Scientist: The target is a ferrous iron transporter FeoA-like domain-containing protein from Alphaproteobacteria.

Target sequence: MTLDQLPLGTLARIDSVDWPALVPEEAQRLRALGLDEGAHIRLAYRGVFLARDPLAVEIGRMTVALRRVHARAMHVTPVGDDIADQSLTDVRV

Starting minibinder: SEEEVEREARRLVRKMEGRAQLTRDENGPPMLVVERGELSEEEERRFKRLLRRMMRLIGRLFEAWDERKAAQ

The two are predicted to dock like this:
Amino acid sequence: MTLDQLPLGTLARIDSVDWPALVPEEAQRLRALGLDEGAHIRLAYRGVFLARDPLAVEIGRMTVALRRVHARAMHVTPVGDDIADQSLTDVRV
Amino acid sequence: SEEEVEREARRLVRKMEGRAQLTRDENGPPMLVVERGELSEEEERRFKRLLRRMMRLIGRLFEAWDERKAAQ
Repeated sequence: MTLDQLPLGTLARIDSVDWPALVPEEAQRLRALGLDEGAHIRLAYRGVFLARDPLAVEIGRMTVALRRVHARAMHVTPVGDDIADQSLTDVRV
Repeated sequence: SEEEVEREARRLVRKMEGRAQLTRDENGPPMLVVERGELSEEEERRFKRLLRRMMRLIGRLFEAWDERKAAQ
């Protein structure tokens, strides 16, 4: 599934990103923040007013505003129910 | 207007005292990053409210940017 389809509060892993579909300057910044293949993220906010409403994605201790069109370029796999803490406990191994 | 939205978004960023960044390159699209840091439960509740407001503003900035690009 794509990141824009992820239910709110669901933890997922980014499997792949269609980097050419992103605005280049944003892609560079997002990768520098860790929004890249293999990252664990959680959808924290989804706008509902317009079809292009942005998403808020949690990665580590940061929250990043993401365009809906960029979220569609990110393929994710849910990693289970309520395991945001699992992500944090695993990161330092 | 877009300028008013940007001004309000920058005001909210200032309230977060360096925990939020709003990119405003002359040639780049807007980008918002917020660091949640070590917050109490009380502070986190307030932080979430601020984040919701900022998300609405950033959404309007995304729309304005996309509309200008499409008009070109």

All structures and binding effects here are computed, not measured. What does F62→W, in the binder's second helix, do?

Colleague: It is predicted to be tolerated, with little change. Binder F62 rests against target P54 and R67. The larger tryptophan also reaches target A65 and L66, and binder N27 picks up target E25. The extra contact brings no clear benefit, so the starting design remains the parent.

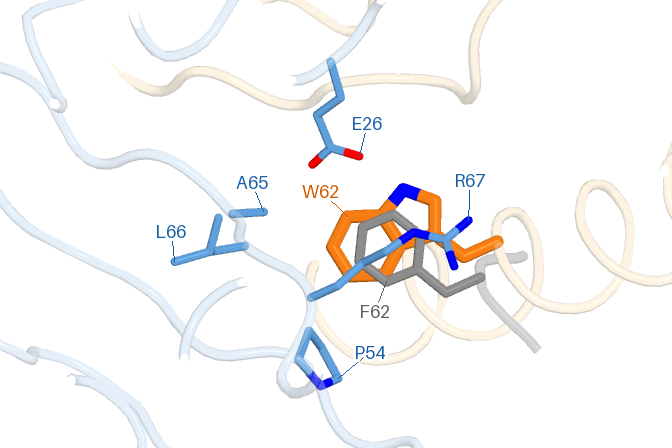
F62→W, with the old side chain gray, the new one orange, and target E26, P54, A65, L66 and R67 blue. The close-ups each come from a single predicted structure, whose polar contacts are dashed; the discussion ignores those that don't recur across predictions.

Scientist: What about M31→I, G37→D and F62→Q together?

Colleague: Predicted affinity is lower, and the parent stays. In the parent, M31 on the second strand touches target R29 and L30, while loop residue G37 grazes target R61. The variant has no reliable placement on the target. Losing the aromatic ring at binder position 62 may matter, but the mutations can't be separated.

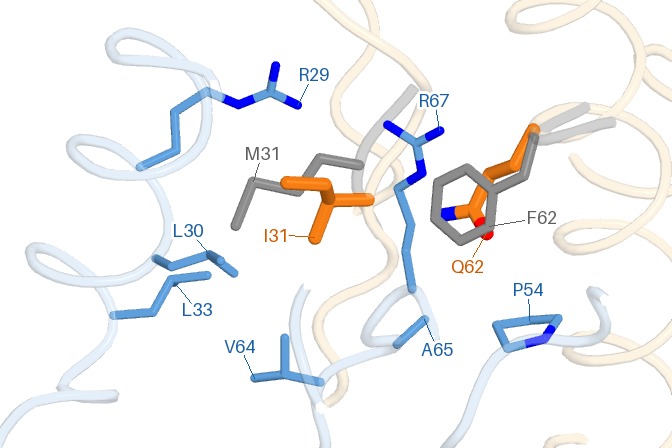
M31→I and F62→Q with target R29, L30, L33, P54, V64, A65 and R67.

Scientist: And M31→Y, V34→K, G37→Q and F62→E?

Colleague: That set is predicted to be damaging and is dropped. Binder V34 makes a backbone hydrogen bond with target T63, which lysine could in principle keep, and glutamate at 62 might seem suited to target R67. But no dependable complex emerges to show either interaction.

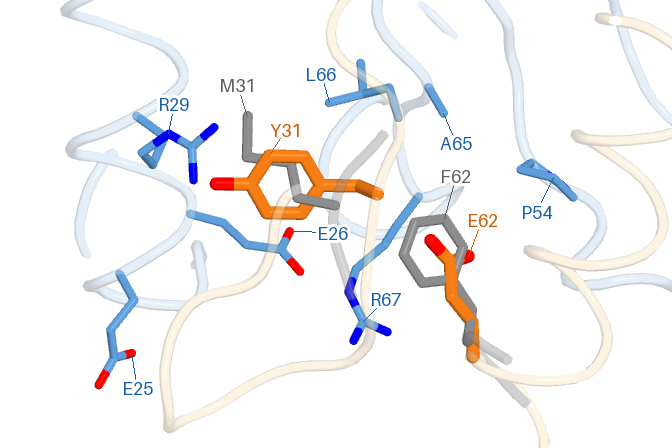
M31→Y and F62→E overlaid on the parent's pose, with target E25, E26, R29, P54, A65, L66 and R67.

Scientist: How does G28→L, in the loop between the binder's strands, fare?

Colleague: The modelled interaction gets stronger. Glycine makes no lasting contact, whereas leucine lies against E25, E26 and R29 on a target helix. Although charged, these side chains have hydrocarbon stems, which probably give leucine a nonpolar surface to cover. This design becomes the parent.

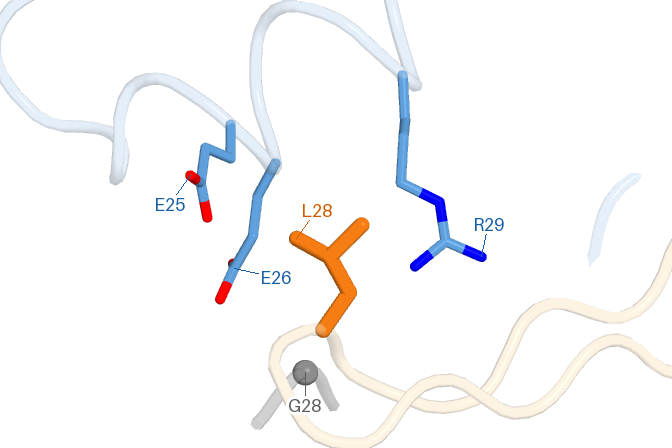
G28→L beside target E25, E26 and R29.

Scientist: What happens with E41→P in the second helix?

Colleague: Predicted affinity is about the same. Neither residue stays in contact with the target, and proline is often accommodated near the start of a helix. The mutation isn't kept.

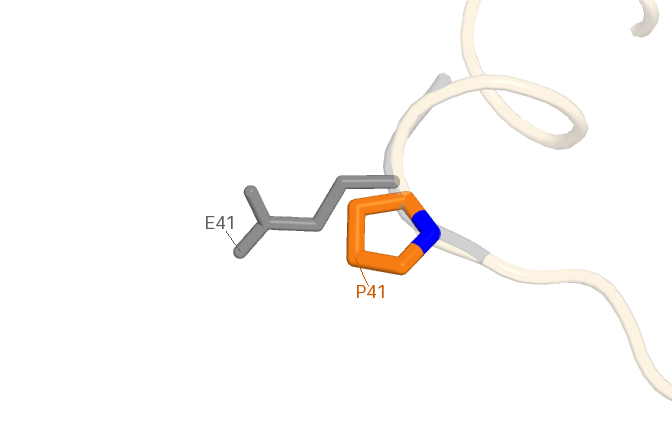
E41→P, with no target residue near enough to draw.

Scientist: Suppose L28→I, M55→Y and F62→E are combined?

Colleague: The modelled interaction gets much weaker, so the parent stands. Binder M55, in the second helix, nestles among target Y45, P54, L55, A56 and A65. A rigid tyrosine may not fit where flexible methionine does. However, the contacts of binder L28 and F62 are also at stake, and the variant's position is too uncertain to assign blame.

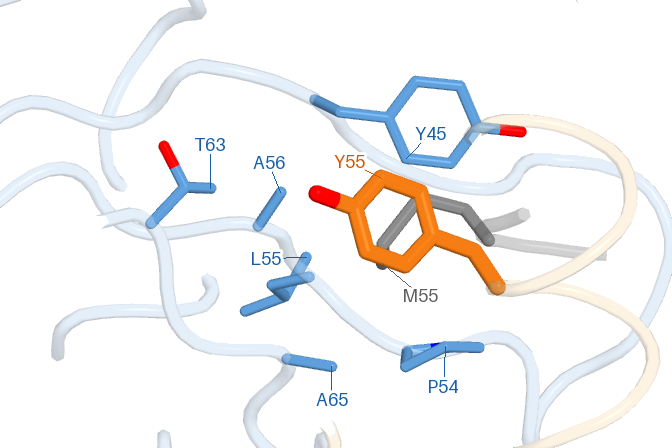
M55→Y among target Y45, P54, L55, A56, T63 and A65.

Scientist: What about M31→L alone?

Colleague: It is predicted to be advantageous and is carried forward. In this parent, methionine leans on target R29, and leucine does the same, while binder E35 loses its salt bridge to target R61. The contacts don't explain the gain.

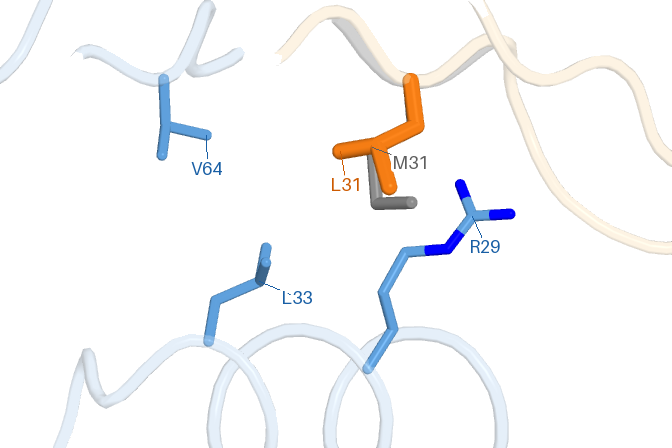
M31→L near target R29, L33 and V64.

Scientist: And L31→Y, V33→I, V34→L and D66→N?

Colleague: Predicted affinity is far lower, and none is kept. In the parent, V33 touches target M62 and D66 forms a salt bridge with target R67. Asparagine gives up that charge, and the bulkier strand residues may crowd the interface. Without a trustworthy bound structure, both explanations are tentative.

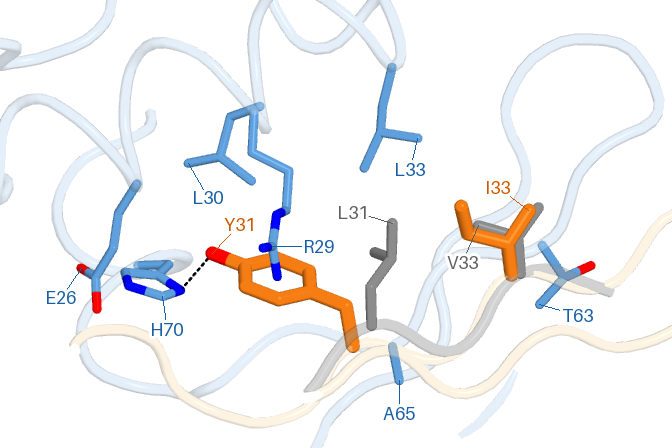
L31→Y and V33→I with target E26, R29, L30, L33, T63, A65 and H70.

Scientist: What does L28→W do?

Colleague: It is predicted to be severely damaging. Tryptophan meets the same target residues as leucine: E25, E26 and R29. Elsewhere, binder L51 gains target T63 and binder I58 loses target A65. The large ring may alter how the binder sits, though these changes hardly account for the size of the loss. Leucine stays.

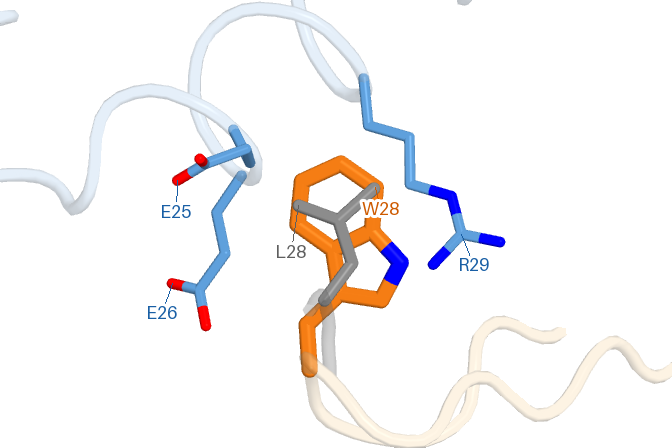
L28→W beside target E25, E26 and R29.

Scientist: How about E26→P, L51→H and F62→W?

Colleague: Predicted affinity is higher, making this the new parent. In the second helix, binder H51 touches target T63, where the parent's leucine has no stable contact. Binder W62 keeps target P54 and R67 and adds A65 and L66. Binder loop position 26 stays off the target. Elsewhere, binder L31 reaches target L33 and binder R36 settles against target E58 and R61, while binder I58 leaves target A65. Since F62→W alone makes little difference in the starting design, the gain may come from the other mutations or the combination.

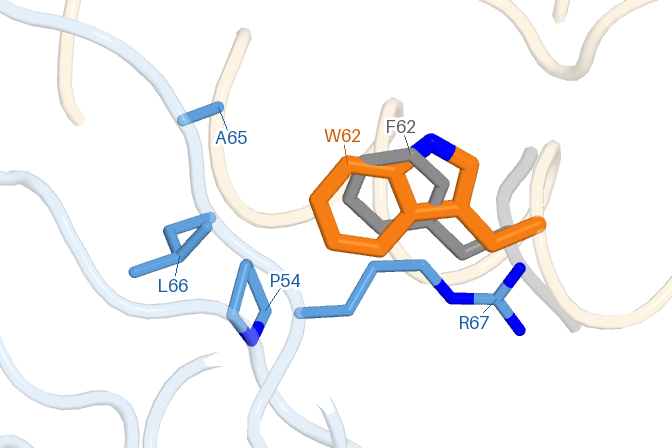
F62→W with target P54, A65, L66 and R67.

Scientist: What about V34→P in the second strand?

Colleague: The modelled interaction gets far weaker, and valine stays. Binder V34 pairs with target T63 through a backbone hydrogen bond. Proline has no amide hydrogen to donate and restricts the backbone, so it probably disrupts that strand pairing. No convincing bound arrangement remains.

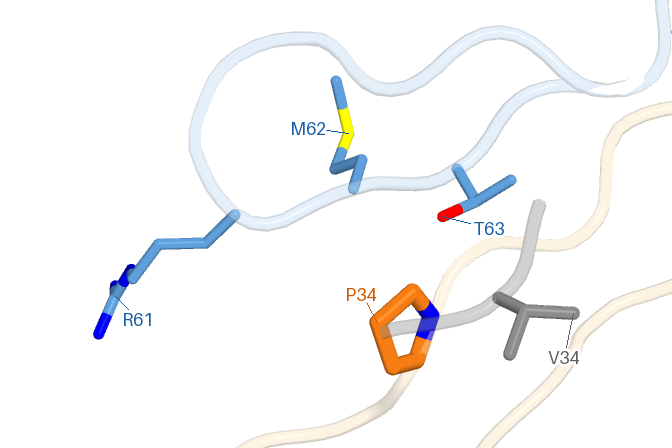
V34→P overlaid on the parent's pose, with target R61, M62 and T63.

Scientist: And T23→I, E35→L, E38→P and W65→Y?

Colleague: Together they are predicted to be advantageous, and all join the parent. Binder positions 23, in the first strand, and 38, in a loop, have no persistent contact before or after. On the second strand, E35 skims target R61, and leucine also skims target M62. In the second helix, Y65 brushes target E26 and R67, where tryptophan has no lasting contact. Binder P29 also gains target R67. These modest changes don't single out a cause.

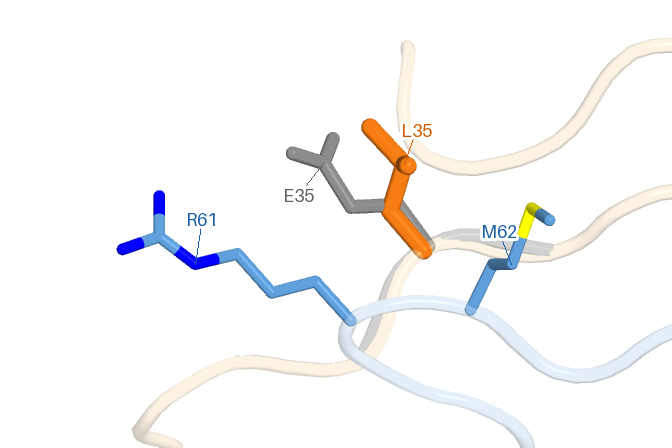
E35→L beside target R61 and M62.

Scientist: What follows from P29→H, R52→M and W62→D?

Colleague: Predicted affinity is much lower, so the parent is unchanged. Binder loop residue P29 touches target E26 and R67 and hydrogen bonds through its backbone to target R29, whereas histidine merely grazes target L50. Binder R52 lies against target Y45, a contact methionine loses. Aspartate at 62 trades tryptophan's broad coverage for a salt bridge to target R67. The binder shifts, and its I58 loses target P54. The new charge pair apparently can't offset the combined losses.

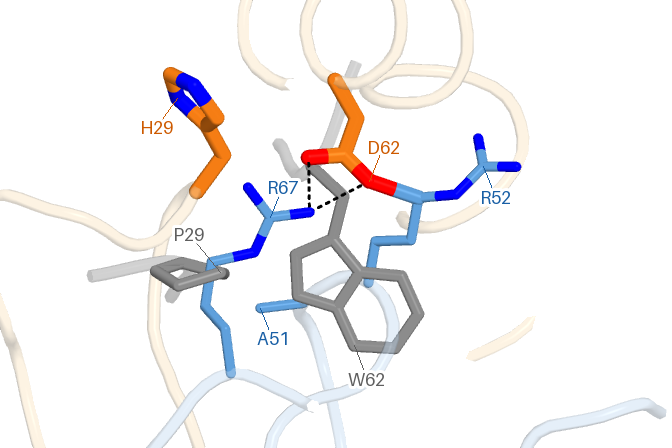
W62→D and P29→H, with the parent overlaid on the new pose, near target A51, R52 and R67.

Scientist: How does H51→Q fare?

Colleague: It is predicted to be damaging. Glutamine still touches target T63, but binder M55 loses target P54 and L55. Histidine may help seat the helix so that M55 fits its patch, and it is retained.

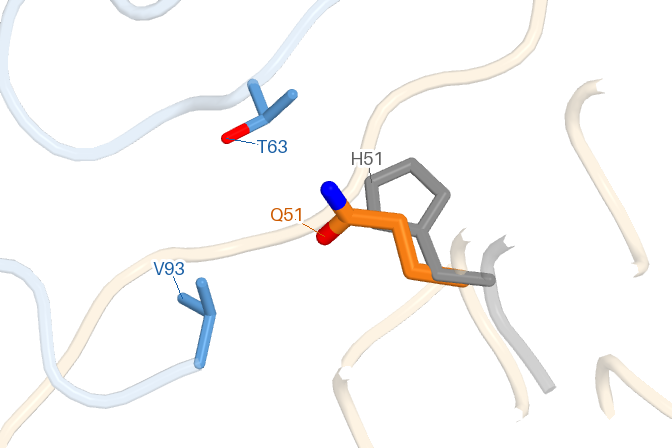
H51→Q with target T63 and V93.

Scientist: What about L32→G in the second strand?

Colleague: The modelled interaction gets much weaker. Binder L32 both rests against target A65 and shares a backbone hydrogen bond with it, while glycine only skims target T63, V64 and A65. The pairing slips by a residue: binder L31 now bonds with target A65, and binder V33 with target T63. Binder V34 meets target M62, and binder P29 loses target E26, R29 and R67. Leucine probably holds the strand in register better than flexible glycine, and it stays.

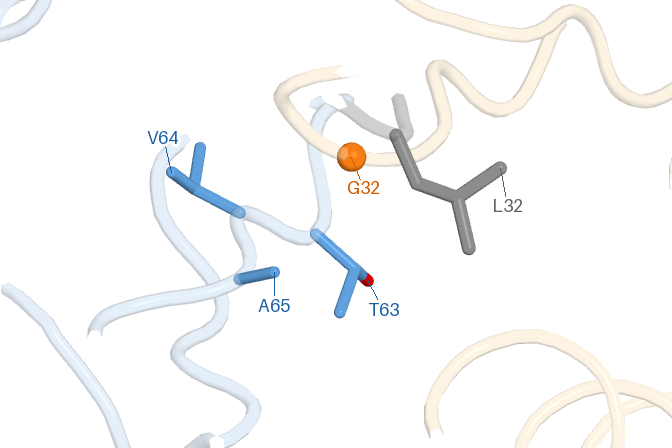
L32→G beside target T63, V64 and A65.

Scientist: And L28→E?

Colleague: Predicted affinity is far lower, so it isn't adopted. Glutamate still touches target E25 and R29, even forming a salt bridge with R29, but loses target E26. Repulsion from the target's nearby glutamates, plus the loss of leucine's nonpolar cover, may outweigh that bridge.

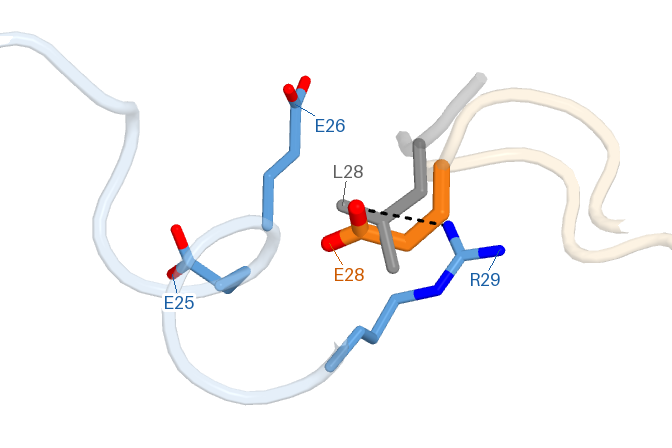
L28→E beside target E25, E26 and R29.

Scientist: Which design comes out best overall?

Colleague: The one carrying T23→I, E26→P, G28→L, M31→L, E35→L, E38→P, L51→H, F62→W and W65→Y. Its predicted affinity is far higher than the starting design's, and its interface is modelled with confidence.

Its sequence: SEEEVEREARRLVRKMEGRAQLIRDPNLPPLLVVLRGPLSEEEERRFKRLHRRMMRLIGRLWEAYDERKAAQ

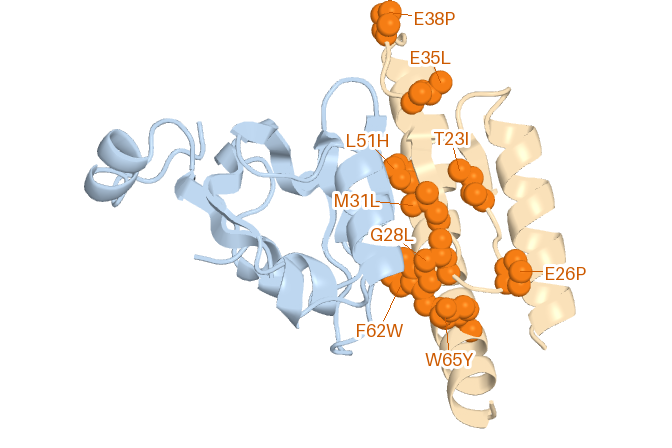
The whole final complex, with the target pale blue, the binder pale orange and side chains that differ from the start as orange spheres.

Scientist: So what does this target want from a binder?

Colleague: The predictions favor a strand paired in register with the target's, with binder L32, V34 and R36 making backbone hydrogen bonds to target A65, T63 and R61, respectively. Against the target helix bearing E25, E26 and R29, they favor medium-sized nonpolar side chains: leucine at binder positions 28 and 31, each supported by a single mutation.

Along the binder's second helix, they favor histidine at 51 beside target T63, methionine at 55 in the patch around target Y45 and P54, and an aromatic at 62 over target P54 and R67. The case against replacing that methionine or removing the ring rests only on combined mutations. Salt bridges complete the modelled interface, linking binder R36, E63 and D66 to target E58, R52 and R67, though none is tested alone.

The predictions argue against glycine at binder position 32, proline at 34, glutamine at 51, and tryptophan or glutamate at 28. They also disfavor the designs that gain a salt bridge at the expense of well-fitting nonpolar contact.